# Tuning a minibinder against an archaeal radical SAM protein

The target was a radical SAM protein from a Thermoprotei archaeon, possibly a single domain of it.

Target sequence: MKGVVGVSHVSLSSIVEMPALVEEISQIQELDEKRWMGYQTGIETGSPRFIRKLMPFKPYPFKPEEWPEVVEEAFSISTENNWIPVAMLIVNLLGENEDDVVRTTKLVERLKDYKSLVIPFLYGP

Starting binder sequence: MIKVIPLYGLDPEEKEEALKELLEITDEIYAGDPKVARRIKRFVRLMYEIFRKSPNAYPKFVFIS

All structures and binding effects described here were computed, not measured.

## The second helix and the loop beyond it

The first mutant changed the binder's valine 36 to glutamate and asparagine 56 to lysine, and was predicted to diminish binding. Val36, in the second helix, had grazed the target's Asn92, while Asn56, in the following loop, had hydrogen-bonded to the backbones of the target's Asp113 and Ser116. The mutant could not be placed reliably, and this pair alone could not show which mutation was responsible.

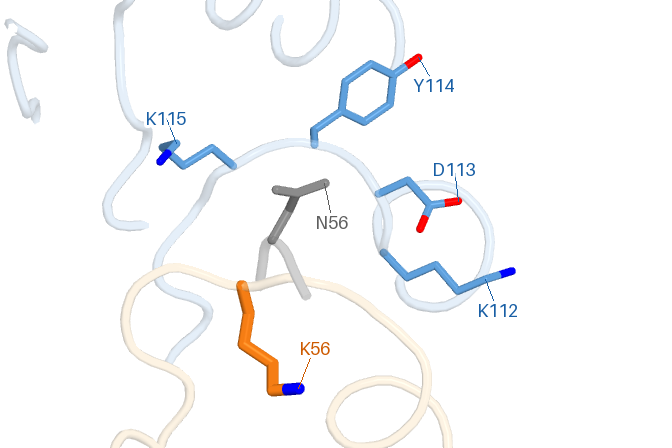
Asparagine 56 to lysine, overlaid on the parent's pose near target residues Lys112 to Lys115, with the old side chain gray, the new one orange and the target's residues blue. The close-ups each come from a single predicted structure, whose polar contacts are dashed; the text goes by what most predictions agree on, which may be fewer bonds.

Combining arginine 42 to tyrosine with asparagine 56 to lysine was predicted to boost binding. Position 42, in the second helix, traded a salt bridge with the target's Glu98 for a light touch on its Val102. Lys56 lost the hydrogen bond to the target's Asp113 but still lay against it and kept the backbone bond to Ser116. Elsewhere, the binder's Phe43 reached the target's Thr105, and its Tyr58 gained a backbone bond to the target's Val118. Closer packing and strand pairing may have outweighed the lost polar contacts, though neither mutation could be credited separately. This mutant became the parent sequence.

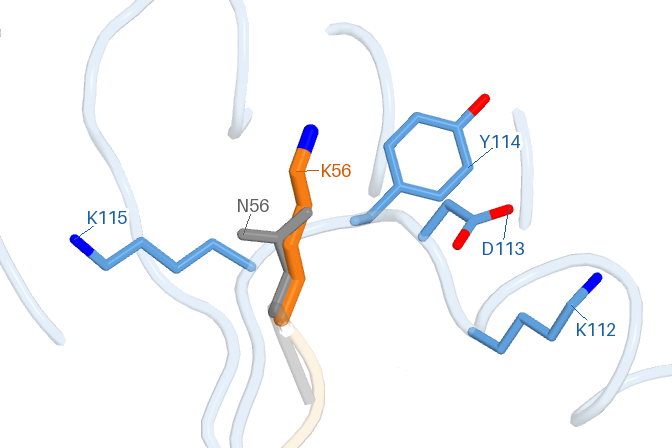
Asparagine 56 to lysine beside the target's Lys112, Asp113, Tyr114 and Lys115.

## The paired strand and its neighbors

Proline 59 to lysine together with phenylalanine 61 to asparagine was predicted to diminish binding sharply. Both positions lay in the binder's second strand, which paired with a target strand. Pro59 had only brushed the target's Val118, whereas Phe61 had rested on its Pro120. No dependable pose emerged, perhaps because polar side chains suited this hydrophobic surface poorly.

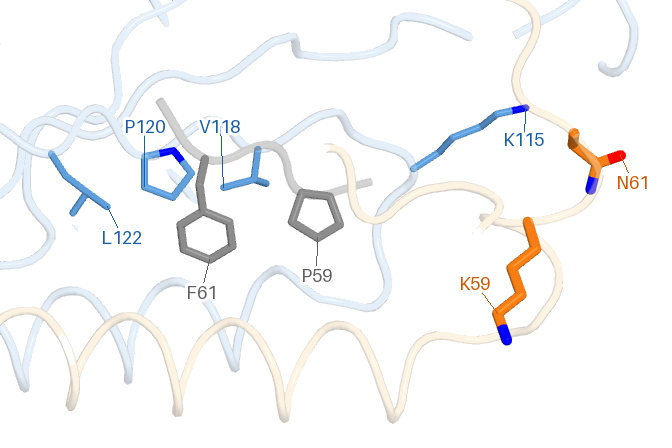
Proline 59 to lysine and phenylalanine 61 to asparagine, overlaid on the parent's pose near the target's Lys115, Val118, Pro120 and Leu122.

Changing lysine 56 to phenylalanine was also predicted to diminish binding greatly. The backbone bond to the target's Ser116 survived, but the side chain moved from the target's Asp113 to its Lys115. A polar residue, whether asparagine or lysine, probably suited this charged loop better than an aromatic ring.

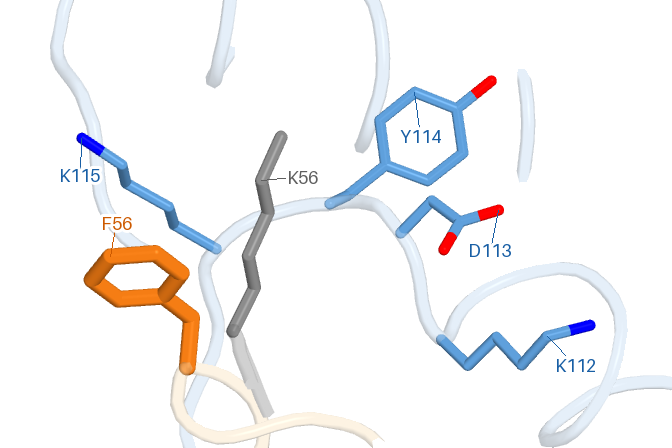
Lysine 56 to phenylalanine beside target residues Lys112 to Lys115.

A steep loss of binding was predicted for tyrosine 30 to methionine with valine 62 to isoleucine. Tyr30, in the first helix, had covered the target's Tyr123, Gly124 and Pro125 and hydrogen-bonded to the Tyr123 backbone. Val62, in the strand, had touched the target's Ile119 and Phe121 and made backbone bonds to Pro120 and Leu122. The mutant's placement was uncertain. Methionine lacks tyrosine's ring and hydroxyl, and isoleucine might have crowded the strand, so either could have contributed.

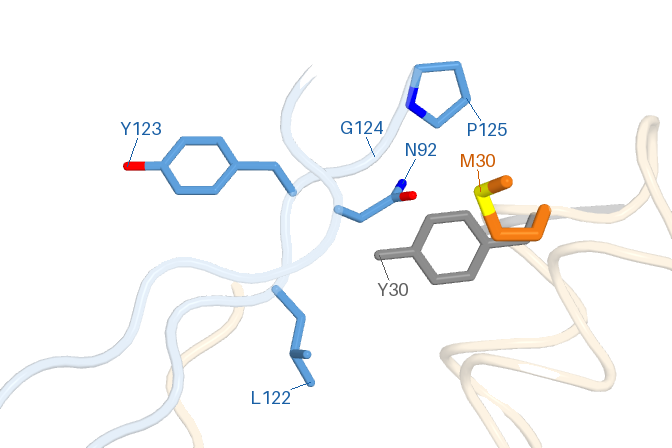
Tyrosine 30 to methionine, overlaid on the parent's pose near the target's Asn92 and Leu122 to Pro125.

On its own, phenylalanine 61 to glutamine was predicted to diminish binding severely. It removed the ring that had lain on the target's Pro120, and no credible complex was found. Aromatic rings stack well against proline, an interaction that a flexible amide probably could not replace.

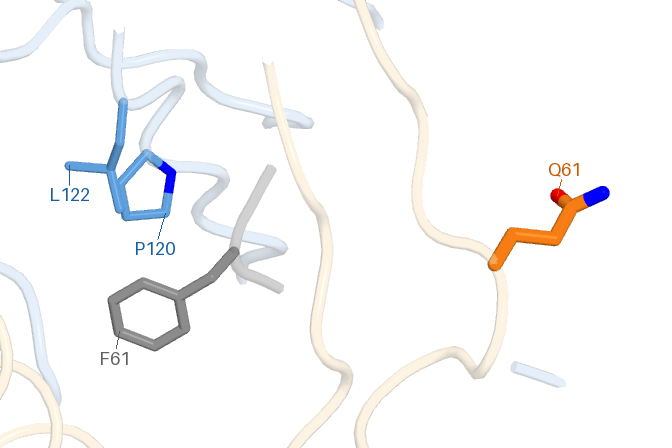
Phenylalanine 61 to glutamine, overlaid on the parent's pose near the target's Pro120 and Leu122.

Tyrosine 58 to lysine was predicted to boost binding substantially. At the start of the strand, Tyr58 had leaned on the target's Met1 and Leu117. Lysine gave up those contacts but kept the backbone bonds to the target's Ser116 and Val118. In the adjoining loop, the binder's Pro55 now met the target's Lys112, and Lys56 formed a backbone bond to it. The binder's Tyr42 also settled against the target's Glu98, although Phe51 lost touch with the target's Val118. Removing the bulky ring may have let the loop seat more closely. This mutant became the new parent sequence.

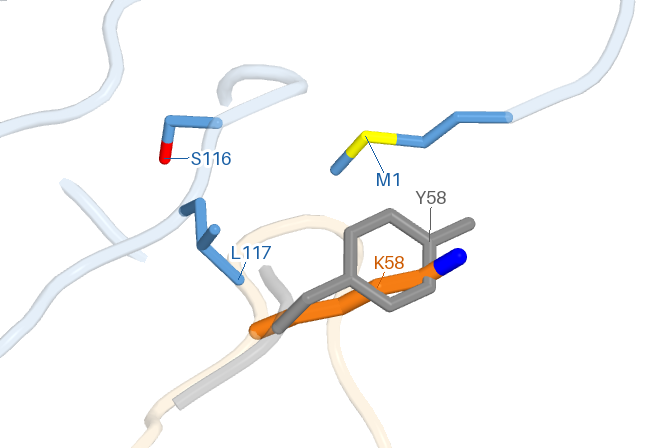
Tyrosine 58 to lysine beside the target's Met1, Ser116 and Leu117.

## The helices and the connecting loop

Shortening isoleucine 29 to valine was predicted to diminish binding. Either residue, in the first helix, only skimmed the target's Gly124 and Pro125, so local contacts did not explain the result. Farther away, the binder's Tyr42 left the target's Glu98 and Val102, and Pro55 left its Lys112. New contacts, from the binder's Ser54 to the target's Lys112 backbone and from Lys58 to its Leu117, apparently did not compensate.

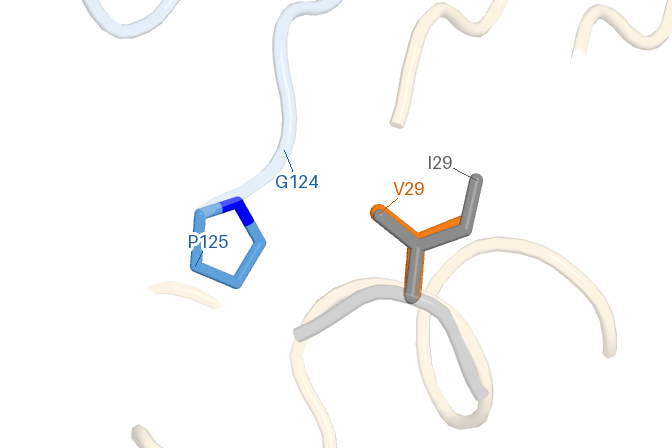
Isoleucine 29 to valine beside the target's Gly124 and Pro125.

With leucine 46 changed to glutamate, binding was predicted to diminish drastically. Leu46, in the second helix, had sat against Thr105 in the target's helix, and the mutant had no well-defined pose. Burying a carboxylate between largely nonpolar helix faces would cost it its water, a likely reason for the loss.

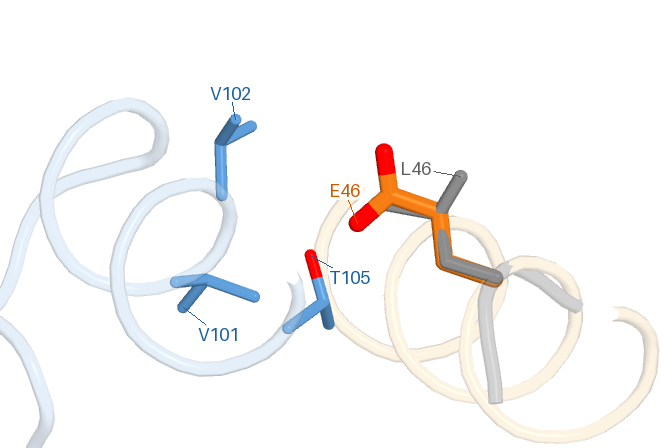
Leucine 46 to glutamate, overlaid on the parent's pose near the target's Val101, Val102 and Thr105.

Serine 54 to asparagine was likewise predicted to diminish binding strongly. This loop serine had made no lasting target contact in the parent sequence, yet the mutant could not be positioned with confidence. The contacts offered no explanation, though a small residue may have helped shape the loop.

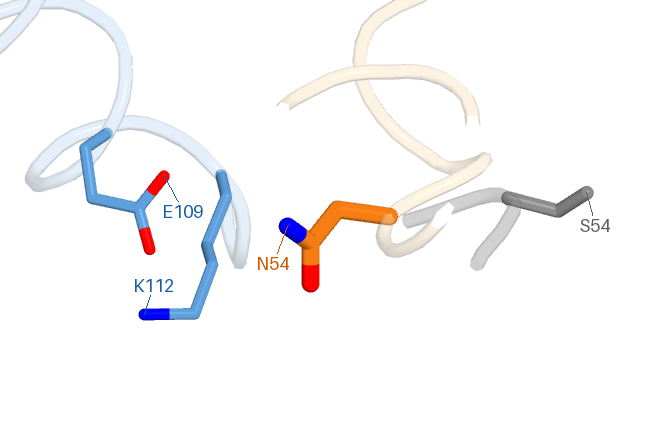
Serine 54 to asparagine near the target's Glu109 and Lys112.

Tested alone, valine 36 to glutamate was predicted to diminish binding markedly. The faint contact with the target's Asn92 vanished, glutamate found no stable partner, and the binder shifted. Its Tyr8, Ile40 and Tyr42 came away from the target's Leu117, Asn92 and Glu98, respectively. This suggested that a charge at position 36 disturbed the seating of the helix, and that it had also burdened the first mutant.

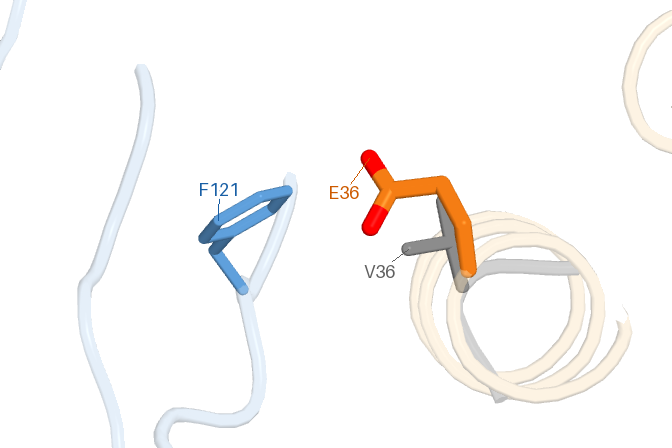
Valine 36 to glutamate near the target's Phe121, with the old binder overlaid on the new pose.

Pairing isoleucine 29 to valine with leucine 46 to glutamate was predicted to diminish binding heavily. The parent's light contact with the target's Gly124 and Pro125, and its packing on Thr105, gave way to an unresolved pose. Glu46 had done as much by itself, making it the likelier main cause.

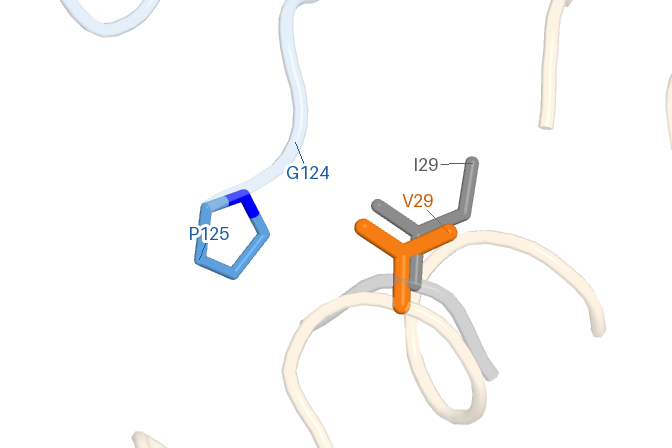
Isoleucine 29 to valine, overlaid on the parent's pose near the target's Gly124 and Pro125.

Enlarging isoleucine 40 to phenylalanine was predicted to diminish binding considerably. From the second helix, the ring kept isoleucine's contacts with the target's Asn92 and Leu122 and added Val91. However, the binder's Ala57 lost its backbone bond to the target's Tyr114, and Lys60 lost contact with its Ile119. The larger side chain may have acted as a wedge, gaining local packing at the expense of the loop and strand.

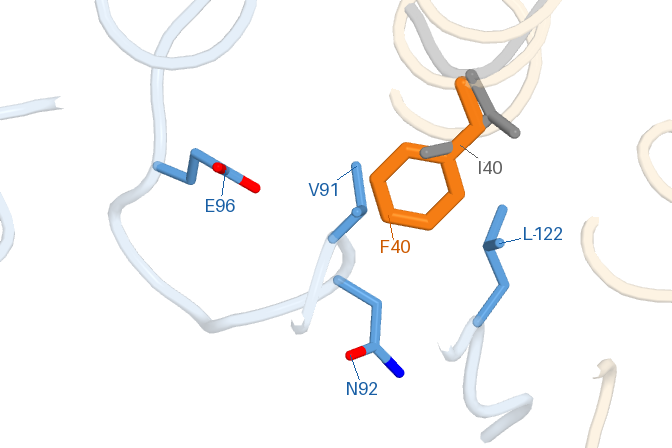
Isoleucine 40 to phenylalanine among the target's Val91, Asn92, Glu96 and Leu122.

## The helix contacts and the strand's far end

For leucine 46 to glutamate with serine 65 to asparagine, the prediction was greatly diminished binding. Ser65, at the binder's C-terminus, had scarcely reached the target's Gly124, while Leu46 had covered its Thr105. As with every Glu46 mutant, no trustworthy pose appeared, so little could be learned about Asn65.

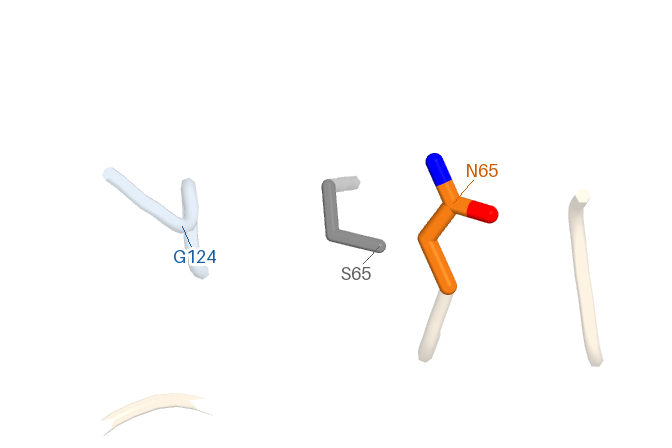
Serine 65 to asparagine, overlaid on the parent's pose near the target's Gly124.

Reverting tyrosine 42 to arginine while changing serine 54 to asparagine was predicted to diminish binding sharply. Tyr42 had lain across the target's Glu98 and Val102, while Ser54 had lacked a steady partner. The complex was too uncertain to show whether the original salt bridge returned. Because Asn54 alone had caused a large predicted loss, arginine could not be singled out.

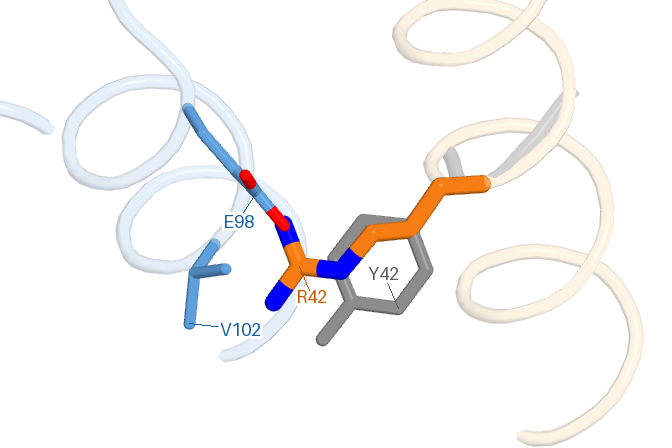
Tyrosine 42 to arginine, overlaid on the parent's pose near the target's Glu98 and Val102.

Tyrosine 30 to phenylalanine plus phenylalanine 61 to leucine was predicted to diminish binding severely. One mutation removed the hydroxyl that had bonded to the target's Tyr123 backbone, and the other removed the ring on its Pro120. No convincing pose remained. Both replacements were hydrophobic, suggesting that hydrophobicity alone was insufficient at one or both sites.

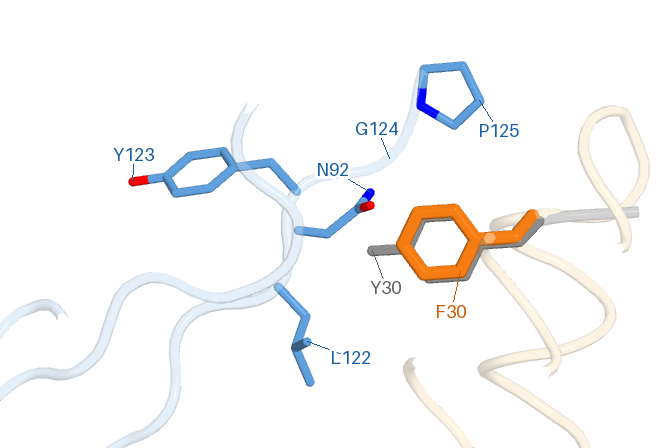
Tyrosine 30 to phenylalanine, overlaid on the parent's pose near the target's Asn92 and Leu122 to Pro125.

## What the target favors

The best design carried arginine 42 to tyrosine, asparagine 56 to lysine and tyrosine 58 to lysine. Its interface was modelled with confidence, and it was predicted to bind far better than the starting binder.

Final binder sequence: MIKVIPLYGLDPEEKEEALKELLEITDEIYAGDPKVARRIKYFVRLMYEIFRKSPKAKPKFVFIS

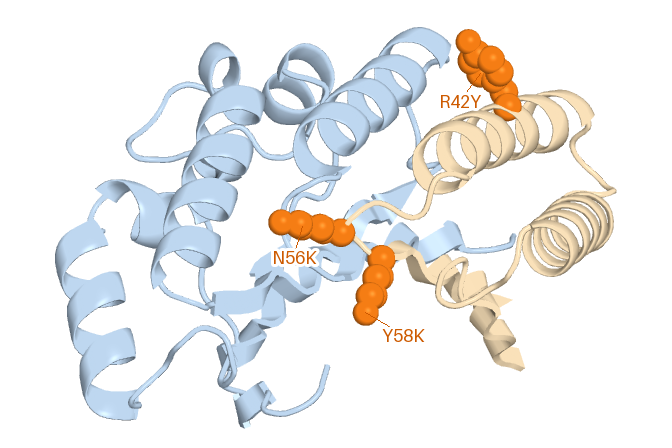
The whole final complex, with the target pale blue, the binder pale orange and the side chains that differ from the start as orange spheres.

The predictions favored a binder strand, residues 58 to 64, paired through its backbone with target residues Ser116 to Gly124. They favored phenylalanine at binder position 61, over the target's Pro120, and lysine rather than tyrosine at 58. The binder's Tyr30 capped the strand's far end with its ring and hydroxyl, although it was never mutated alone.

Against the target's helix, from Val101 to Lys112, the favored binder presented a hydrophobic face of Phe43, Leu46, Met47, Ile50 and Phe51, with Tyr42 at its edge. Of the residues tried, isoleucine fitted best at binder positions 29 and 40, serine at 54, and a polar residue such as lysine at 56, beside the target's Asp113.

The predictions argued against glutamate at binder positions 36 and 46, phenylalanine at 40 and 56, asparagine at 54 and polar replacements at 61. Overall, they favored side chains that let the helix, loop and strand all seat together.